Client: Which surface of the target does this minibinder cover?

Consultant: It covers a largely hydrophobic patch of helix, strand and loop, edged by basic side chains, on Hsc66 from Pseudomonadota. All structures and binding effects here are computed, and would need confirming by experiment.

Client: The target sequence is: MALLQISEPGLSAAPHQRRLAAGIDLGTTNSLVATVRSGQAETLPDRQGRYLLPSVVNYQPSGLSVGYDARQNAALDPVNTISSVKRMMGRSLVDIQTRYPHLPYQLQASENGLPMIQTAGGLLNPVRVSADILKALAARATEALAATSTAW

The starting binder is: MKKKKKSSSELEDKLEELVEEMFDYADNHGREEFNKALESHAAASIKLYEDIDLFLAYTLLFDIMKDVDPFDKKSRKYIVADAKEIVEIFEEDR

A model of the two together, with the target as the first chain:
């Protein structure tokens, strides 16, 4: 069976969009964001020159803090300072309580048996906590790359 | 896959598509190919304003699938539940 081959007139010569690829590593203890250019990663710092972001979020009725600011409150406010949330994602509450029986959080099960975390900032799914960390890293990347006006 | 009640959002459609593709990959390929496919989807087109939520949603879903084993079919319900939560999180913030 012969197939008809259609030659496309050239690959697109349209103006190249300005784009930078970024990667986020959501770690158990620390998270980071990096640009990726030609297979080379460059980690992006905060305004204080720190490349890592502690994987910690502190929740209050007035708002939240992420990273070092949140970690500074862990000893004084352990119920509302969620650390290492990656351990809780995609796991049943029973599995988490079996593996980590002494977490300081007020945990309850959703209808599906997933963990929910009661904090002063509300009742949270661990996925929400992880999203708050990612949003902080996205904001760092946006600020760091603003001079290039990238399509990130 | 279950029937949808009506039209779903673009974000919801893309995350459902990713989950279905990655479950098919887990059924038919090894872990190395699975991880490459997941990372390829996460790194696809990213636009600063419209696609930042998609990028973060993919990043989060990829991280979940890295830790919760989609090769264990019993764990897949947790991945599906988390994907739905991701959609709600990023649609609330728009």
């Amino acid at each position: 069976m012969a197939l008809l081959q259609i030659s496309e007139p050239g690959l697109s010569a349209a103006p190249h969009q300005r784009r930078l690829a970024a990667g986020i590593d959501l770690g158990t203890t620390n998270s980071l964001v990096a640009t990726v250019r030609s297979g080379q990663a460059e980690t992006l710092p905060d305004r204080q020159g720190r490349y890592l972001l502690p994987s910690v979020v502190n929740y209050q009725p007035s708002g939240l803090s992420v990273g070092y600011d949140a970690r500074q409150n862990a000893a004084l406010d352990p119920v509302n300072t969620i650390s290492s949330v990656k351990r809780m994602m995609g796991r049943s509450l029973v599995d988490i309580q079996t593996r980590y029986p002494h977490l300081p959080y007020q945990l309850q099960a959703s209808e599906n048996g997933l963990p929910m975390i009661q904090t002063a900032g509300g009742l949270l799914n661990p996925v929400r906590v992880s999203a708050d960390i990612l949003k902080a890293l996205a904001a760092r990347a946006t600020e760091a790359l603003a001079a290039t006006s990238t399509a990130w | 896959m279950k029937k949808k009640k009506k039209s779903s959002s673009e974000l919801e459609d893309k995350l459902e598509e990713l989950v279905e593709e990655m479950f098919d990959y887990a059924d038919n390929h090894g872990r190395e190919e699975f991880n490459k496919a997941l990372e390829s989807h996460a790194a696809a087109s990213i636009k600063l304003y419209e696609d930042i939520d998609l990028f973060l949603a993919y990043t989060l879903l990829f991280d979940i699938m890295k830790d919760v084993d989609p090769f264990d079919k019993k764990s897949r319900k947790y991945i599906v539940a988390d994907a739905k939560e991701i959609v709600e999180i990023f649609e609330e913030d728009r």

The first step makes I46F and Y78N in the binder. Ile46 has no steady contact, while Tyr78 rests on the target's Gly90, Ser92 and Leu114. Would this variant be preferred?

Consultant: No, neither is predicted to bind better. Phe46 reaches target Ala22 and Asn78 keeps only Leu114, so gain and loss may cancel. The parent sequence, meaning the best design so far, stays unchanged.

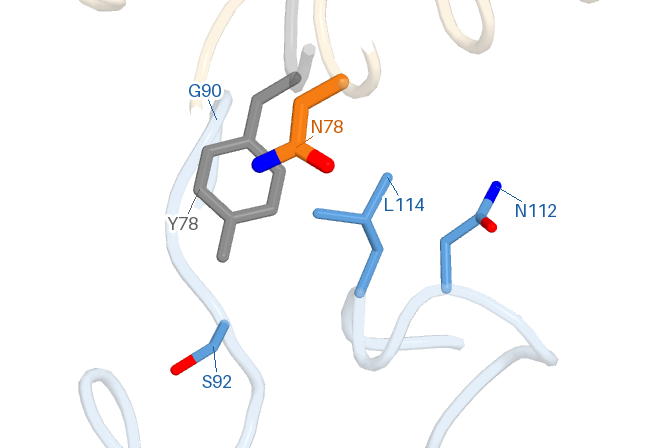
Y78N near target Gly90, Ser92 and Leu114, with the old side chain gray, the new orange and target residues blue. In every panel, a dashed line is a polar contact in that particular model; a bond that most other predictions lack is treated as absent in the text.

Client: Do T59S and E85R weaken binding? Thr59 touches target Ile24 and Leu134, and Glu85 touches Asn125 and Val127.

Consultant: Not weaker, just equivalent in prediction. Ser59 only grazes Leu134, while Arg85 keeps both neighbours, suggesting that position 85 tolerates either charge.

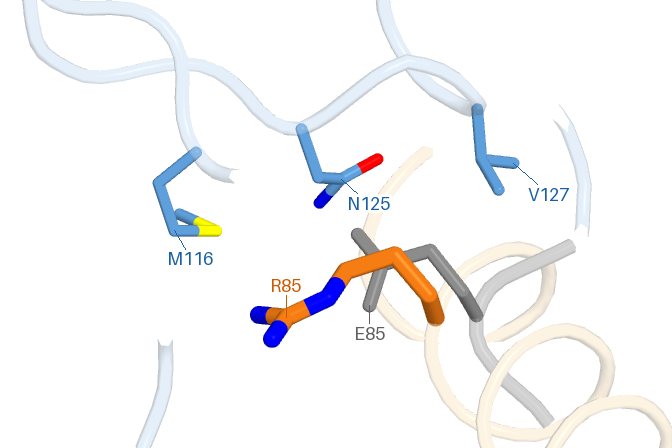
E85R beside target Asn125 and Val127.

Client: Do D63Q and E85I enhance binding? Asp63 contacts target Leu26 and forms a salt bridge with Lys86; Glu85 lies against Asn125 and Val127.

Consultant: Yes, predicted binding improves, and both substitutions enter the parent sequence. Gln63 keeps Leu26 without the bridge, and Ile85 keeps both partners. Isoleucine may suit the nonpolar Val127 better, but neither substitution can be credited alone.

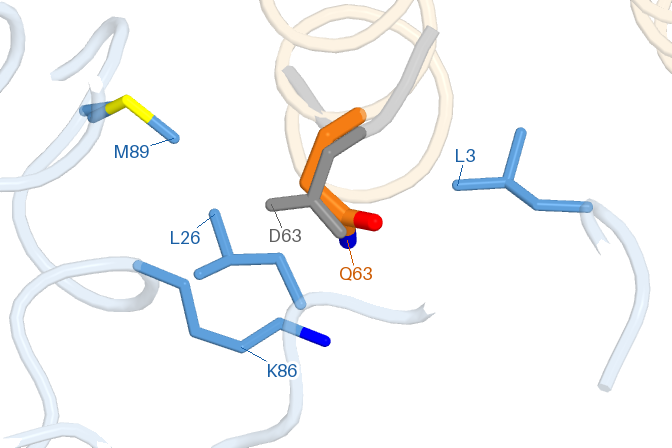
D63Q near target Leu26 and Lys86.

Client: In which direction do Y78L and E92Q push binding? Tyr78 covers target Gly90, Ser92 and Leu114, and Glu92 pairs with Arg128.

Consultant: Nowhere; the prediction stays put. Leu78 holds those contacts and adds target Arg91, perhaps offsetting the salt bridge that Gln92 gives up.

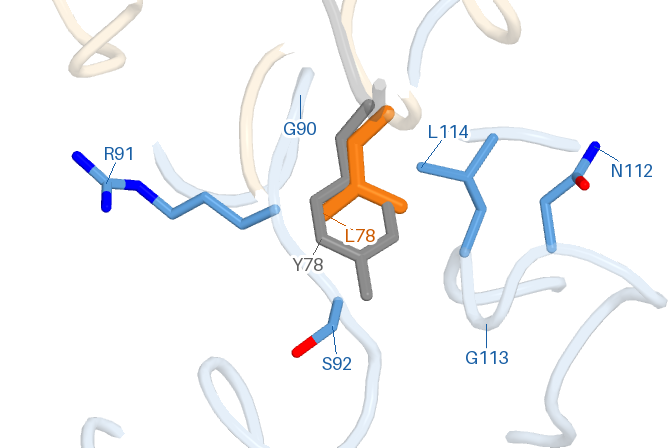
Y78L against target Gly90, Arg91, Ser92 and Leu114.

Client: Would Y49R with L56V be preferred? Tyr49, in a loop, touches target Leu20; Leu56, on helix 3, meets Leu134, Lys135 and Ala138.

Consultant: No, the parent sequence is predicted to bind better. Arg49 finds no stable partner and Val56 reaches only Leu134. Either loss of packing could be responsible.

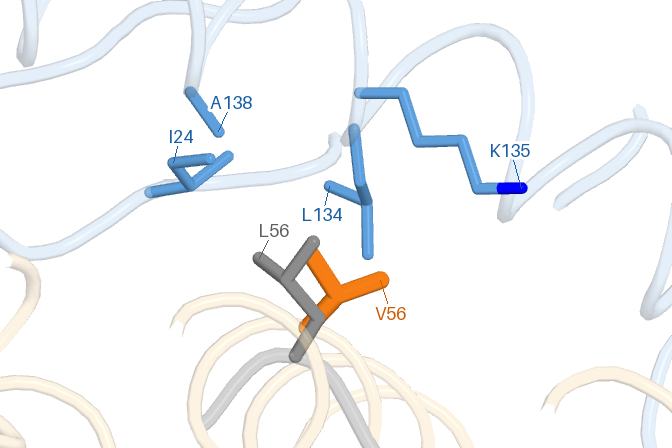
L56V facing target Leu134, Lys135 and Ala138.

Client: Do F55I and D82V make a weaker binder? Phe55 touches target Ile24; Asp82 touches Val127 and hydrogen-bonds to the Gly90 backbone.

Consultant: No, predicted binding is about equal. Ile55 merely brushes target Leu4, and Val82 keeps only Val127. The binder shifts, and new hydrogen bonds from its Gln63 to the target backbone may compensate.

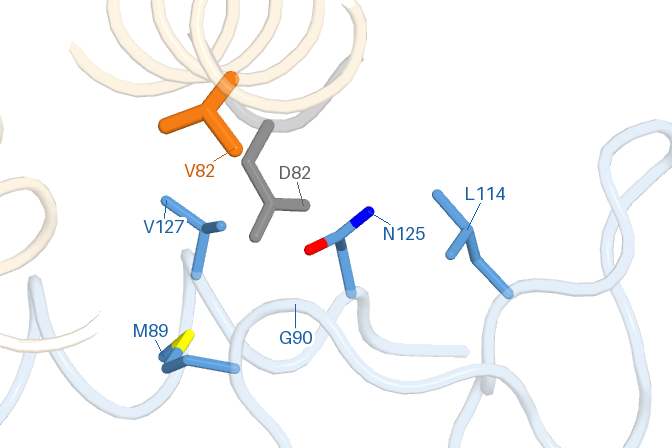
D82V near target Gly90 and Val127.

Client: Do D67H and I89K enhance binding? The Asp67 backbone hydrogen-bonds to target Arg91, and Ile89 sits against Val127, Arg128 and Ala131.

Consultant: No, they reduce predicted binding. His67 still bonds to Arg91. Lys89 gains a salt bridge with target Asp132, but leaves Val127 and approaches Lys135. Lost packing and like-charge repulsion may outweigh the bridge.

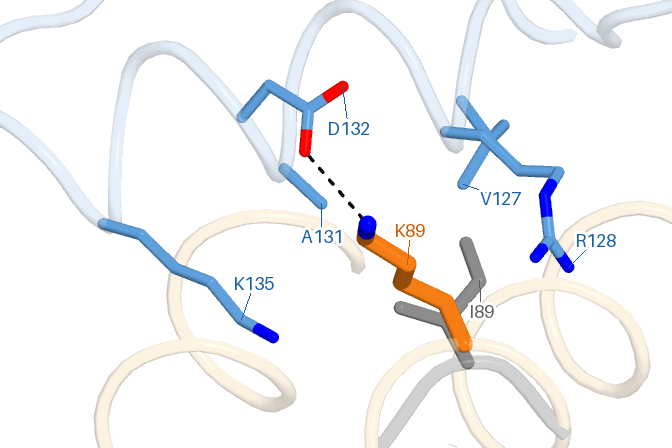
I89K among target Val127, Asp132 and Lys135.

Client: Which way do L60F and E92D move binding? Leu60 nestles among target Met89, Ser130, Ala131 and Leu134, while Glu92 bridges to Arg128.

Consultant: Sharply downward, in the prediction. Asp92 loses the bridge. Phe60 keeps its neighbours and adds target Val127, but binder Leu56 and Tyr78 each lose some packing, so the ring may be too bulky.

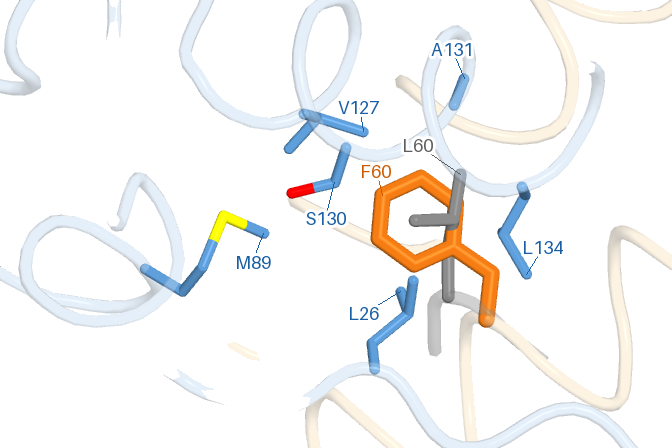
L60F among target Met89, Val127 and Leu134.

Client: Would L60Y with F90H be preferred? This replaces the same leucine, plus Phe90, which leans on target Lys135.

Consultant: No, the parent sequence is expected to bind far better. Tyr60 trades target Ala131 for Val127, and His90 loses contact. Both aromatic results suggest limited room at position 60, though neither is isolated.

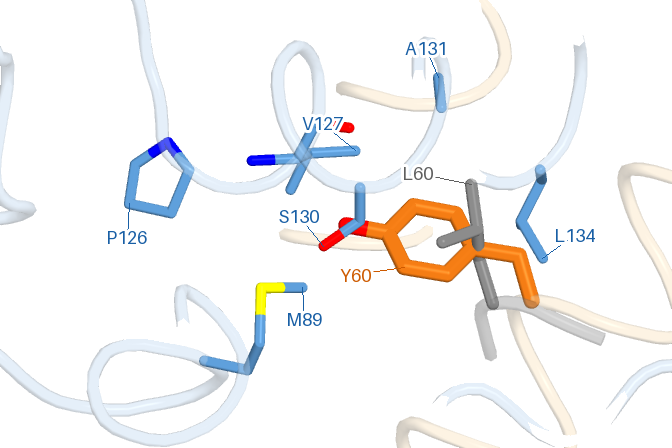
L60Y near target Met89, Val127 and Ala131.

Client: Do Y49T and E92D weaken binding? The old residues contact target Leu20 and Arg128, respectively.

Consultant: No, computed binding is equivalent. Thr49 touches target Ala21, and Asp92 again loses the bridge. That loss looks tolerable, which points to Phe60 as the earlier problem.

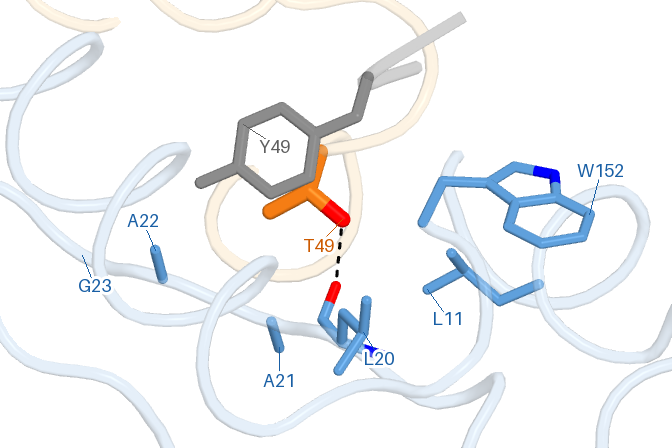
Y49T beside target Leu20 and Ala21.

Client: Do I46F and K66Q enhance binding? Ile46 now touches target Ile6 and Ala21, while Lys66 has no regular partner.

Consultant: No, predicted binding is essentially unaltered. Phe46 lies along target Ala21, Ala22 and Gly23, apparently an even exchange, and Gln66 stays unengaged.

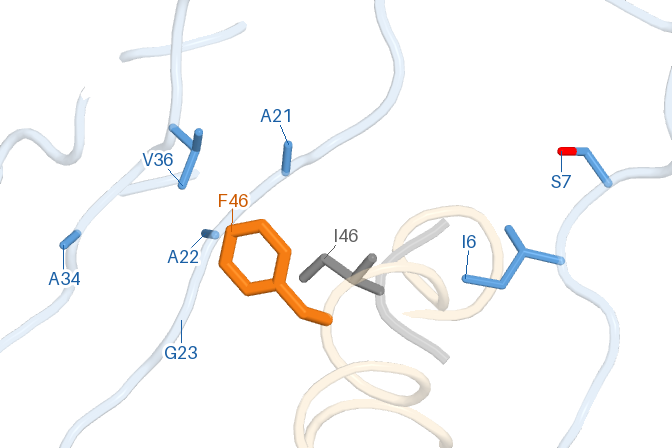
I46F along target Ala21, Ala22 and Gly23.

Client: Where do A43I and L56T push binding? Ala43 skims target Ile6 and Ser7; Leu56 spans Leu134, Lys135 and Ala138.

Consultant: Downward, as modelled. Ile43 meets target Gln5, and Thr56, like valine before it, keeps only Leu134. Position 56 probably needs leucine's reach.

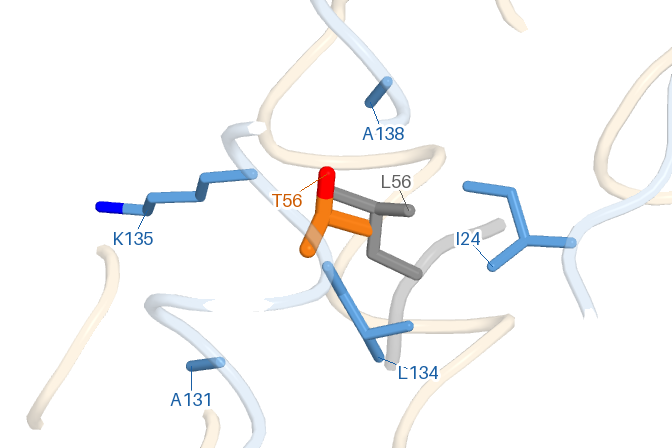
L56T facing target Leu134, Lys135 and Ala138.

Client: Would A43T with T59L be preferred? Ala43 has only those light contacts, and Thr59 rests on target Ile24 and Leu134.

Consultant: No, neither design has a predicted edge. Thr43 makes no lasting contact, and Leu59 keeps both partners, so position 59 seems to accept some variation in size.

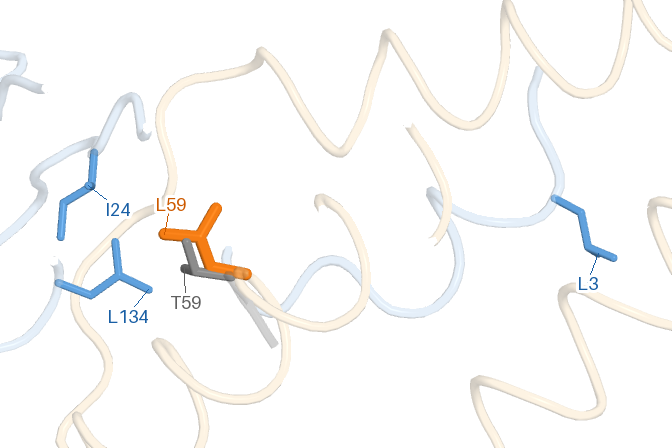
T59L near target Ile24 and Leu134.

Client: Do D82K and I86V make a weaker binder? Asp82 bonds to the target's Gly90 backbone and touches Val127, which Ile86 only grazes.

Consultant: Yes, weaker by prediction. Both retain their Val127 contacts, but Lys82 bonds to the target's Met89 backbone instead. Binder Asp67 and Tyr78 lose contacts with that loop, so lysine may unsettle the fit there.

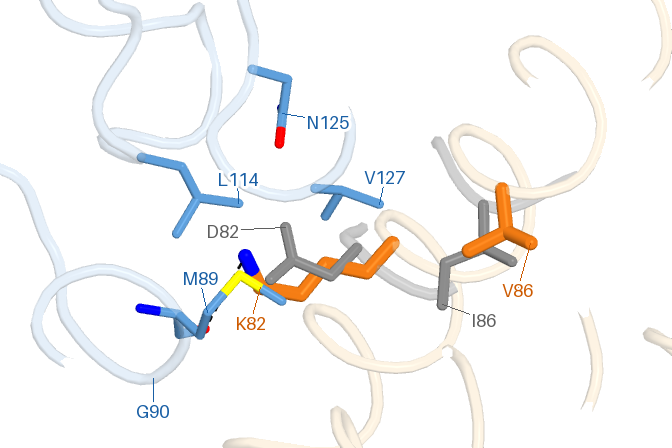
D82K and I86V near target Met89, Gly90 and Val127.

Client: Do A42K and A81E enhance binding? Ala42 scarcely reaches target Ile6, and Ala81 brushes Asn112 and Leu114.

Consultant: Yes, they enhance predicted binding, and both join the parent sequence. Glu81 settles against Asn112 and Leu114 and hydrogen-bonds to Asn112, while Lys42 only skims target Leu4. Glu81 seems the likelier contributor, though the binder also shifts and its Asp67 regains a salt bridge with target Lys86.

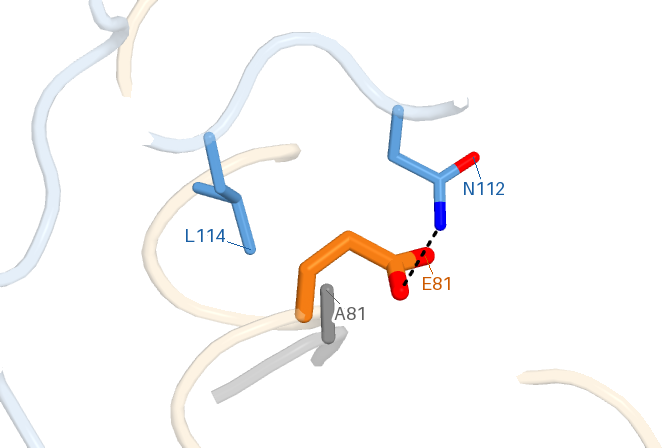
A81E beside target Asn112 and Leu114.

Client: In which direction do K14E and D82E push binding? Lys14 has no steady contact; Asp82 still holds target Gly90 and Val127.

Consultant: Downward, by prediction. Glu14 remains unengaged, and Glu82 keeps both contacts and adds target Met89. Binder Glu81 loses target Leu114, but the contacts do not clearly explain the decline.

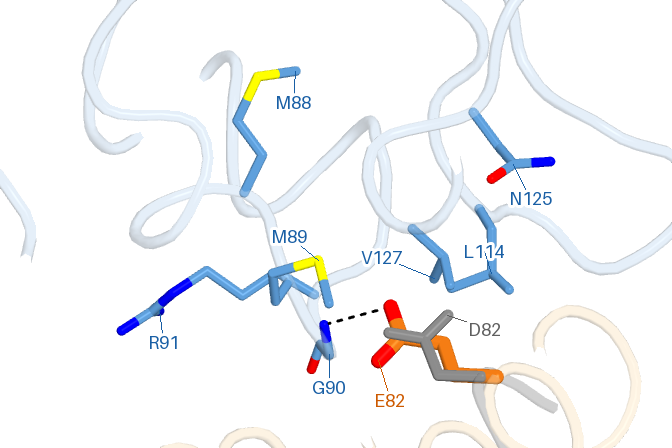
D82E near target Met89, Gly90 and Val127.

Client: Would I46F and Y78N be preferred on this parent sequence? Ile46 now touches target Leu4, and Tyr78 covers Gly90, Arg91, Ser92 and Leu114.

Consultant: No, the parent sequence is predicted to bind far better. Phe46 moves to target Gln5. Asn78 hydrogen-bonds to Gly90 but drops Arg91 and Ser92, and binder Glu81 loses its packing against target Asn112. This pair is neutral in the first step, so its cost appears to depend on the surrounding sequence.

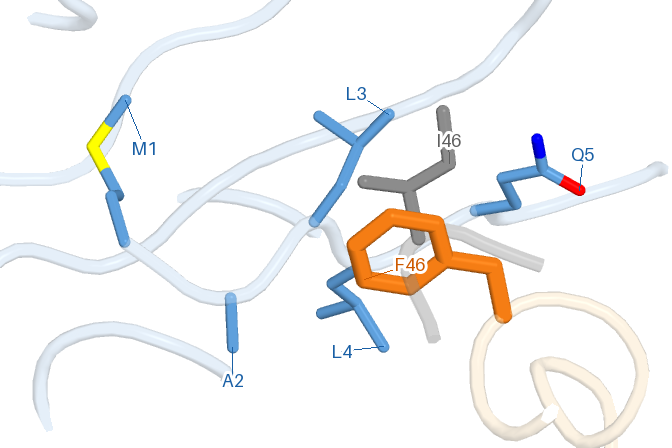
I46F near target Leu4 and Gln5.

Client: Do T59N and Y78N weaken binding? Thr59 contacts target Ile24 and Leu134, and Tyr78 covers the same patch as before.

Consultant: Yes, predicted binding is weaker. Asn59 hardly reaches its partners, and Asn78 keeps only target Leu114. Small polar side chains probably cover these surfaces less well.

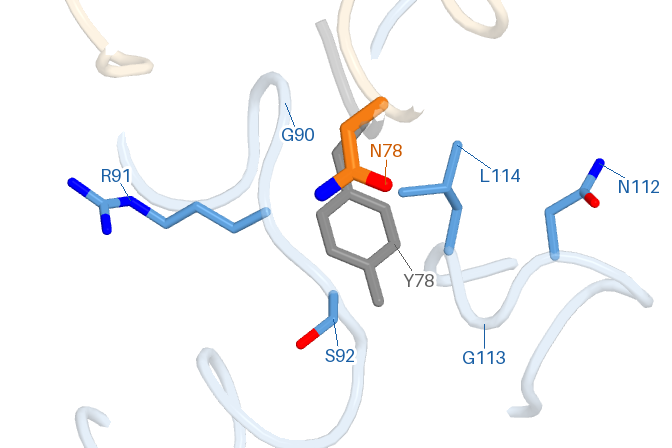
Y78N near target Gly90, Arg91, Ser92 and Leu114.

Client: Which design comes out best?

Consultant: The one carrying A42K, D63Q, A81E and E85I, which is predicted to bind better than the start: MKKKKKSSSELEDKLEELVEEMFDYADNHGREEFNKALESHKAASIKLYEDIDLFLAYTLLFQIMKDVDPFDKKSRKYIVEDAKIIVEIFEEDR

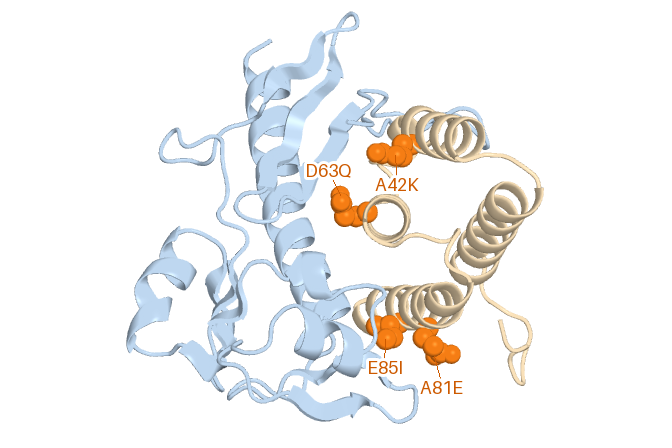
The final complex, with the target pale blue, the binder pale orange and side chains that differ from the start as orange spheres.

Client: What does this target want from a binder?

Consultant: The predictions favor a nonpolar core of well-matched size: binder Leu56 and Leu60 against the target helix around Leu134, and Ile85 and Ile89 over target Val127. Beside it, they favor a large side chain such as Tyr78 over the target's Gly90 loop, a short Asp82 bonding to that backbone, and Glu81 reaching target Asn112. Binder Asp67 and Asp93 pair with the basic rim, whereas the Glu92 bridge seems dispensable.

Because the substitutions come in pairs, individual blame is an inference. Still, the predictions favor avoiding aromatic rings at binder position 60, shorter side chains at 56, longer ones at 82, lysine at 89 and, in the improved binder, asparagine at 78.